Designing a nanobody against a strand edge of a cupin protein

A binder that covers the edge of a β-strand must replace the water around its backbone groups and accommodate the side chains alongside. In this target, a cupin domain-containing protein from unclassified Acidobacteriota, those side chains mix charged groups with hydrophobic ones. All structures and binding outcomes described here are computed; none has been measured.

Target: MPGVKDASHLYEVERRAYHAERPGFRITELQISPAQTVPWHCHSNIQDTFYIIEGQLRLFLREPKEEVLLGPGDTYSVAPKRPHLVTNACNRSTTFLVLQGIGEYDYVPLVPEAH

Starting nanobody: QVQLVESGGGLVQAGGSLRLSCAASGRTSSISSMGWFRQAQGKEREFVATILLSRDIPYYTNSVKGRFTISRDDATNTVYLQMNSLKPEDTAIYYCAASTRSRYVVSFEPSGYAYWGQGTQVTVSS

Folding the sequences together gives this model.
């Protein structure tokens, strides 16, 4: 199923900022509370690269099943088509960049699984 | 490269305990996590427990939480699996495994582990 081109209404965050947007590439800053997530999803064409500014981010991944824990200054990249769930791993707000590219952006919602 | 040697398996009655050991040697500085998988006869190798070395954080499969404890001894490059309250369902060959993934990553599947021991048999009788 093709993904959604604009996912900003599919989940709640404390703050969202767009720092760059060009054909096939964008840099988004997100701030999430301990209770907020970016739900299970993947991207058809682009790689997500996370860079943590403040707090702690925990990624749950499938294919293969993995867990990634990131603090300020850490980075991690999720390949196209790889299912992932983005969570706050601490008890305060977590702020991070998502660098997305190279390619056409979409957001493919996925069915939740136990992690 | 890295060599892993398991020990401590054996035959035990249900409710009993065993402690498995895994000694790592060779170029161990590249290891990001060490842990245990098990394989019962006729089944696929499944995740049991791992410890993320950079953060000293243990991870367990649900069926062993509260019964098994993974720990390490940095002085001897050894990881231990203390197995308490053993059940017949725990019968399997237990394999030590080491991962060279990023220092942030814990894998719950065999494909995430680059090095494996030869395995040690654990048999739990009813």
């Amino acid at each position: 199923m093709p993904g959604v081109k604009d996912a900003s209404h599919l989940y709640e965050v404390e703050r969202r900022a767009y720092h760059a947007e060009r054909p096939g590439f964008r840099i988004t800053e997100l701030q999430i509370s301990p209770a907020q997530t970016v739900p299970w999803h993947c991207h058809s064409n682009i790689q997500d690269t996370f860079y943590i500014i403040e707090g702690q981010l925990r990624l749950f991944l499938r294919e293969p099943k993995e867990e990634v824990l990131l603090g300020p200054g850490d980075t991690y990249s999720v390949a196209p088509k790889r299912p992932h769930l983005v969570t706050n791993a601490c008890n305060r707000s977590t702020t991070f960049l998502v660098l997305q590219g190279i390619g056409e952006y979409d957001y493919v919602p996925l069915v939740p699984e136990a992690h | 490269q890295v060599q892993l040697v398991e020990s401590g398996g054996g035959l035990v009655q249900a409710g009993g305990s065993l402690r498995l050991s895994c000694a790592a040697s060779g170029r161990t500085s590249s290891i990001s996590s060490m842990g245990w998988f098990r394989q019962a006869q006729g089944k696929e190798r499944e995740f049991v427990a791992t410890i993320l070395l950079s953060r000293d954080i243990p991870y367990y499969t649900n069926s062993v939480k509260g019964r098994f404890t993974i720990s390490r001894d940095d002085a001897t490059n050894t990881v231990y699996l203390q197995m308490n309250s053993l059940k017949p369902e725990d019968t399997a060959i237990y394999y030590c495994a080491a991962s060279t993934r990023s220092r942030y990553v814990v894998s719950f599947e065999p494909s995430g582990y680059a090095y494996w021991g030869q395995g040690t048999q654990v048999t739990v009788s009813s």

Numbering runs sequentially along each chain, with no antibody scheme. Initially the binder's CDR3 pairs with the target backbone, Y104 with target L69, V106 with target E67 and F108 with target K65. Binder R55 and R101 form salt bridges to target D74 and E66, respectively. Each candidate makes swaps in the best binder so far, called the parent sequence, and is compared with it.

1. With V106K and F108Y in CDR3, predicted affinity falls sharply. Both original residues pair with the target backbone, and the phenylalanine also lies against target K65, E66 and E67. The candidate cannot be placed reliably, so neither swap can be singled out.

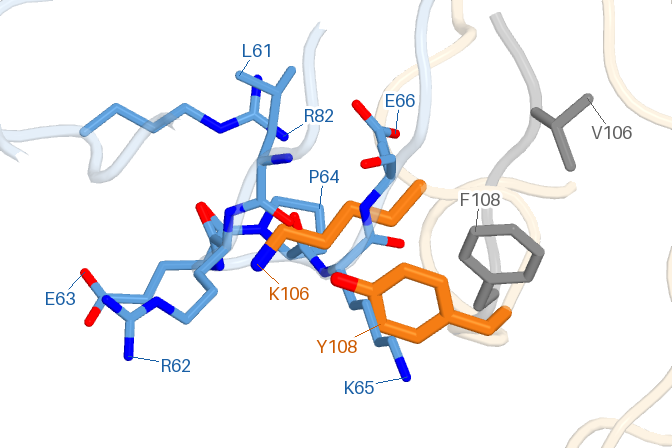
V106K and F108Y overlaid on the parent's pose near target K65 and E66, with old side chains gray, new ones orange and target residues blue. Throughout, dashed lines are the polar contacts of just the one model drawn; the text counts only contacts that most of the models share.

2. The pairing of V106Y with E109F is computed to be strongly unfavorable. Binder E109 rests on target P64 and K65 and hydrogen-bonds to the latter's backbone. Aromatic rings here and at the strand-pairing position 106 may be too bulky, though no dependable complex emerges to show it.

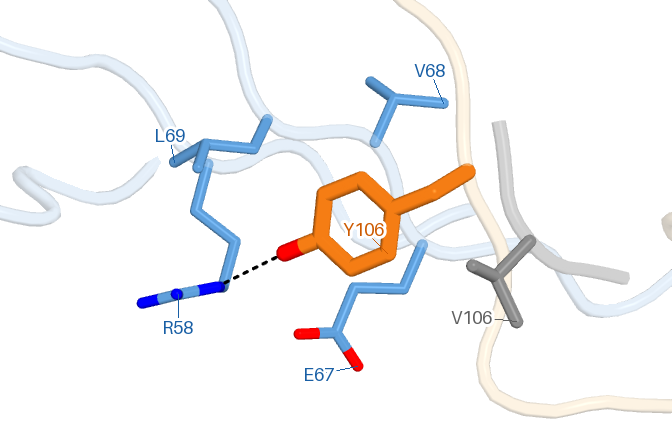
V106Y near target R58, E67 and L69.

3. A candidate carrying R101N and Y104L is much less likely to bind, by the model. Asparagine cannot keep the salt bridge to target E66, and leucine lacks a hydroxyl to offer target D74. Either loss could matter, but the binding geometry is unresolved.

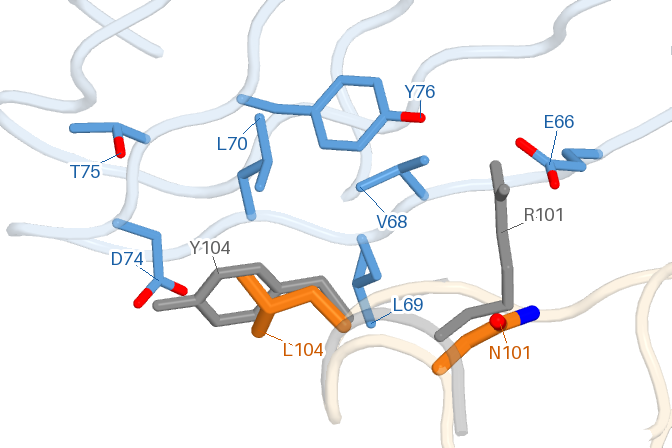
R101N and Y104L beside target E66, L70 and D74.

4. Y104R combined with F108V is predicted to bind far more weakly. The swaps remove the rings covering target L70 and D74 at one end of the paired segment and K65 through E67 at the other. Arginine might complement target D74, but no credible arrangement is found.

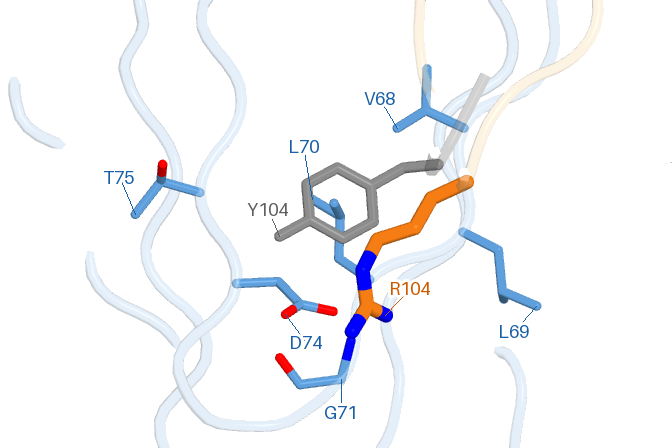
Y104R overlaid on the parent's pose near target L69, L70 and D74.

5. Predicted affinity drops steeply with R55L in CDR2 and V106R in CDR3. Leucine cannot reproduce the bonds from binder R55 to target D74 and the L69 backbone. At 106, a long cation again replaces a strand-favoring valine, and the placement is again uncertain.

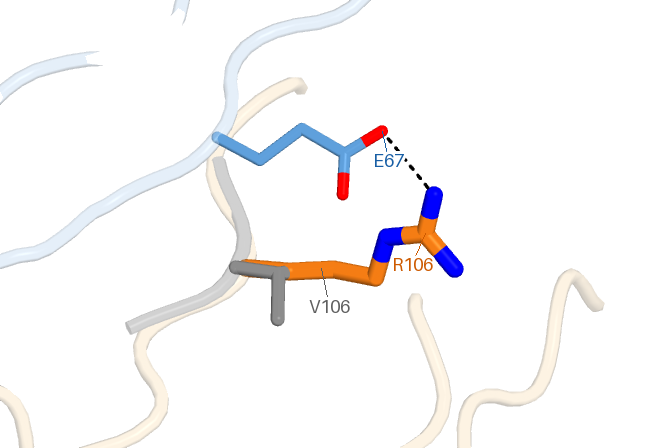
V106R beside target E67.

6. S107N and E109D together are computed to be highly unfavorable. The binder's serine sits against target E66, and its glutamate reaches the target K65 backbone. A larger residue at 107 or a shorter acid at 109 might spoil the fit, but without a trustworthy complex this is conjecture.

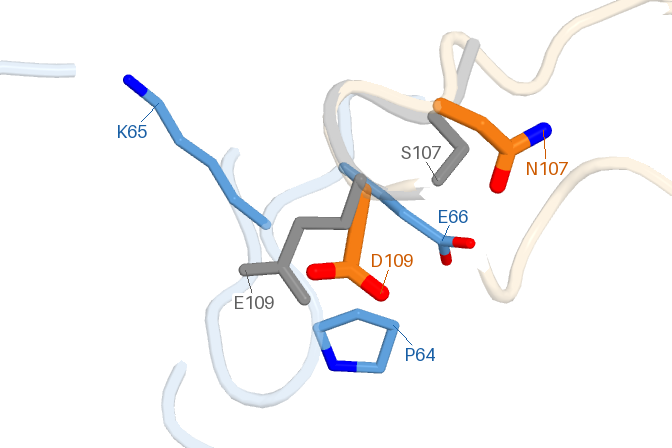
S107N and E109D overlaid on the parent's pose near target P64, K65 and E66.

7. By the model, F108A with S111R makes binding far less likely. Alanine gives up the ring lying along target K65 to E67, whereas binder S111 only grazes target P64. Lost packing is a plausible cause, although the candidate has no settled position and the arginine may contribute.

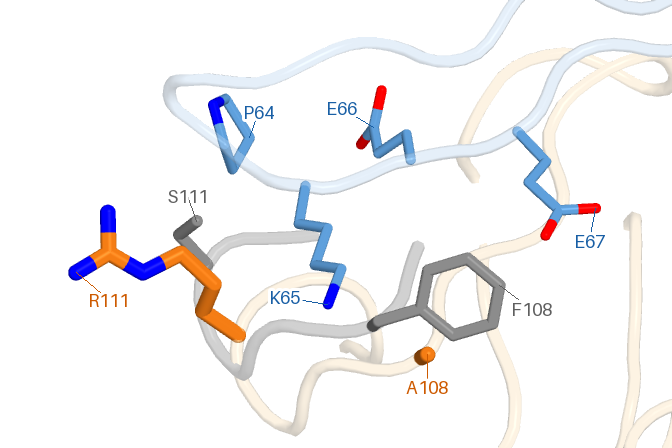
F108A and S111R near target residues P64 to E67.

8. The candidate with R101K and E109P is predicted to bind more tightly. Lysine keeps the salt bridge to target E66 and adds packing against it, without the arginine's close approach to the like-charged target R82. Proline loses a hydrogen bond but still rests on target P64 and K65, and may stiffen the loop. Both swaps enter the parent sequence.

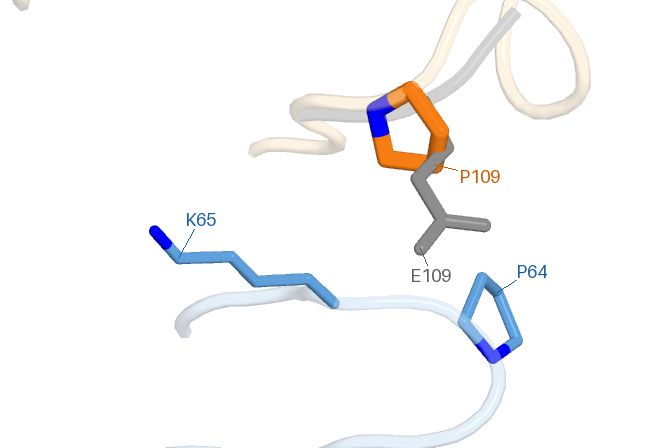
E109P beside target P64 and K65.

9. With Y59R in CDR2 and F108Y in CDR3, predicted affinity rises. Arginine adds a salt bridge to the tyrosine's packing on target E67, despite lying near target R58. Binder Y108 packs less broadly than phenylalanine but keeps the backbone pairing and hydrogen-bonds to target E67, while binder I57 now meets target L69. Both swaps are carried forward, and F108Y, also present in candidate 1, is evidently not harmful in every context.

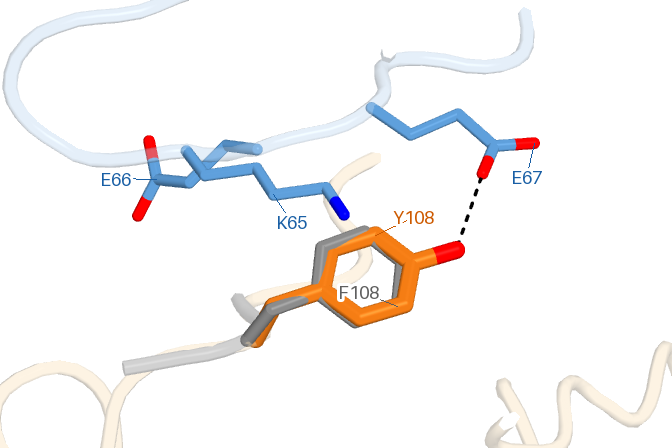
F108Y beside target K65, E66 and E67.

10. R55F with the reversion Y108F is computed to be very unfavorable. The swaps remove groups that bond to target D74, L69 and E67, and no reliable complex results. Since earlier parents accommodate F108, suspicion leans toward the ring at 55, without proof.

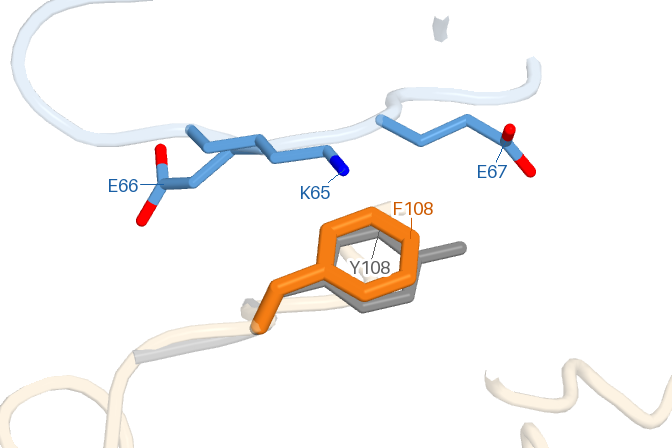
Y108F near target K65, E66 and E67.

11. R59N and S102V leave the binder much less likely to bind, by the model. Asparagine forfeits the salt bridge to target E67, while the replaced serine has only a marginal contact with target Y76. Earlier parents manage without a charge at 59, so the lost bridge seems an incomplete explanation for a candidate that cannot be confidently placed.

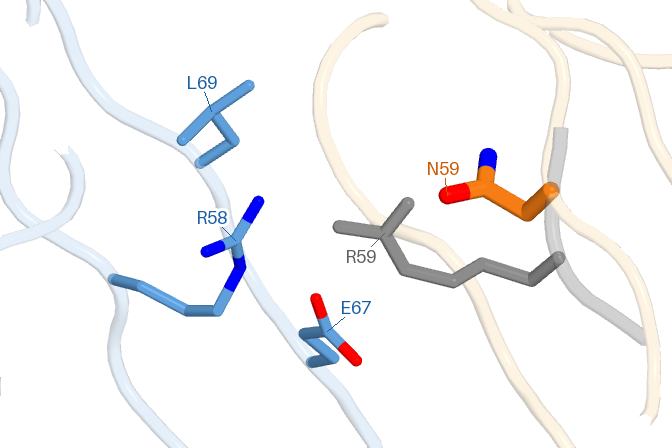
R59N near target R58, E67 and L69.

12. For V106L with Y108Q, predicted affinity falls a long way. The original residues pair with the backbone of target E67 and K65. Leucine lacks valine's strand-favoring β-branch and glutamine lacks a ring, either of which might explain why the complex is left undetermined.

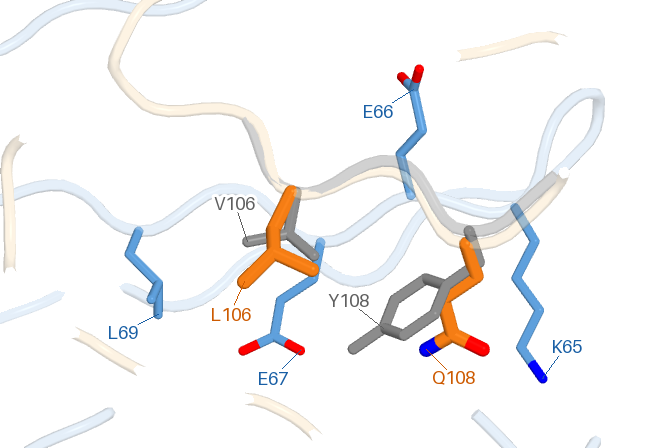
V106L and Y108Q near target K65, E67 and L69.

13. R55Q together with Y104N leaves predicted affinity essentially unchanged, and the parent sequence stays. Glutamine makes no persistent target contact. Asparagine gives up the contacts with target L70 and D74 but keeps the backbone pairing with target L69 and adds a hydrogen bond to that backbone. Neither binder R55 nor a ring at 104 therefore appears indispensable.

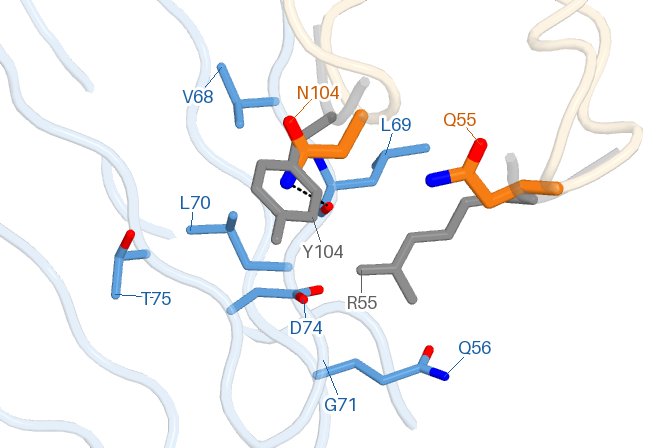
R55Q and Y104N near target Q56, L69 and D74.

14. Y104H and V106I are jointly computed to be favorable. Histidine trades the hydrogen bond to target D74 for one to the target L69 backbone while still covering target L70 and D74. Isoleucine retains the β-branch and backbone pairing and adds packing on target E67. Binder R55 now bonds to target Q56 and leans on L69. The individual contributions are unknown, and both swaps join the parent sequence.

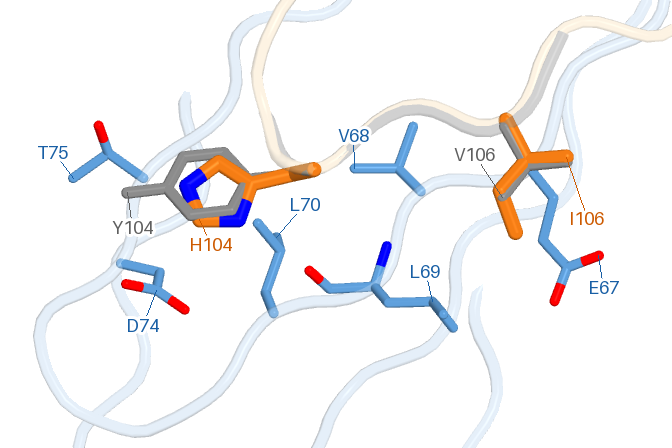
Y104H and V106I beside target E67, L69, L70 and D74.

15. S102V with the reversion H104Y is predicted to bind much more weakly. Neither residue at 102 holds a lasting target contact. Tyrosine spreads onto target V68 and T75 and bonds to the T75 backbone, but the extra bond to target L69 disappears, as does that from binder R55 to target Q56. These changes scarcely explain so large a fall; valine, shared with candidate 11, might disturb the loop itself.

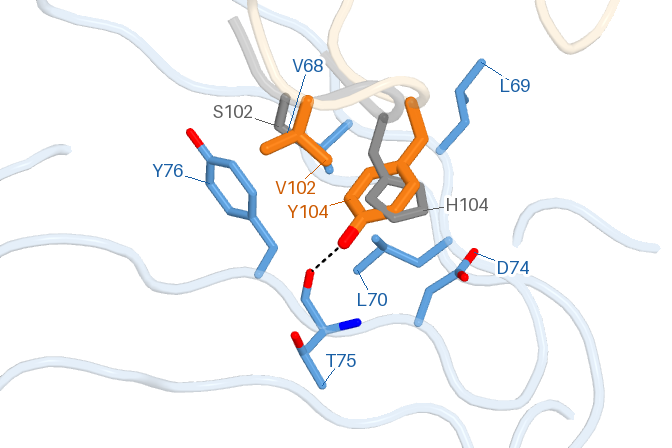
S102V and H104Y near target L69, D74, T75 and Y76.

16. With R55E and S107R, predicted affinity falls markedly. Glutamate loses the contacts with target Q56 and L69 and may be repelled by target D74. Arginine at 107 forms a salt bridge to target E66, but binder K101 loses its own, and binder Y108 no longer pairs with the target K65 backbone. The new bridge seems to displace an existing one and disturb the strand.

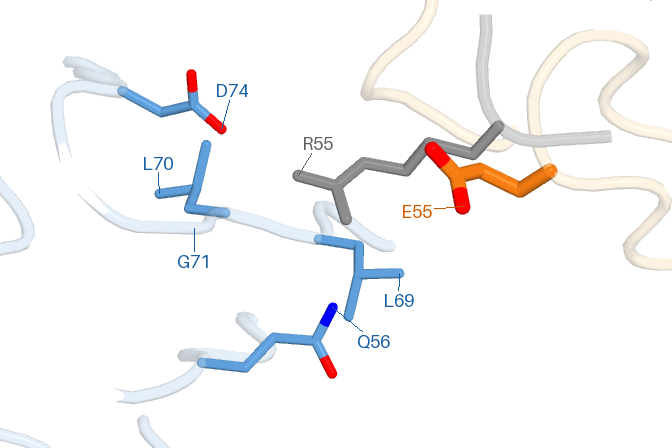
R55E near target Q56, L69 and D74.

The best design is candidate 14, carrying Y59R, R101K, Y104H, V106I, F108Y and E109P. Its interface is modelled with confidence, and it is predicted to bind far more tightly than the starting nanobody.

Final nanobody: QVQLVESGGGLVQAGGSLRLSCAASGRTSSISSMGWFRQAQGKEREFVATILLSRDIPRYTNSVKGRFTISRDDATNTVYLQMNSLKPEDTAIYYCAASTKSRHVISYPPSGYAYWGQGTQVTVSS

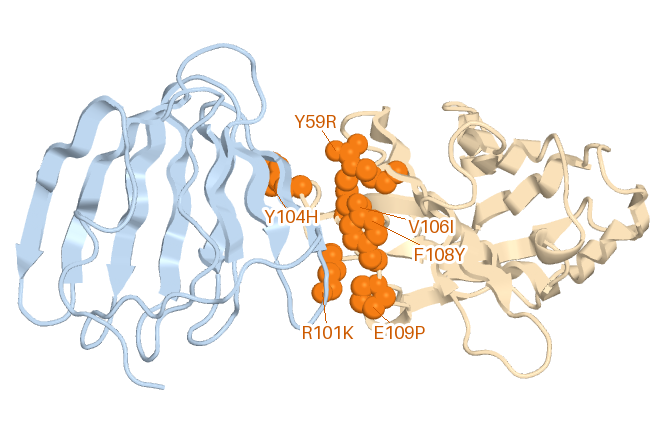
The final complex, with the target pale blue, the binder pale orange and side chains that differ from the start as orange spheres.

The predictions favor a binder whose positions 104, 106 and 108 pair with the backbone of target L69, E67 and K65. Position 104 suits a compact hydrogen-bonding side chain, preferably histidine; 106 suits a β-branched hydrophobe such as isoleucine; and 108 suits an aromatic ring, with tyrosine also bonding to target E67. Binder K101 and R59 complement target E66 and E67, V105 rests on target E66 and Y76, a small S107 bonds to target E66, and P109 covers target P64 and K65. Binder I57 and R55 lie against target L69, although glutamine at 55 is tolerated alongside N104.

The predictions disfavor candidates with hydrophobic or acidic residues at 55, valine at 102, residues lacking a β-branch at 106, larger side chains at 107, or no ring at 108. Because every swap was made alongside another, these preferences remain inferences from pairs.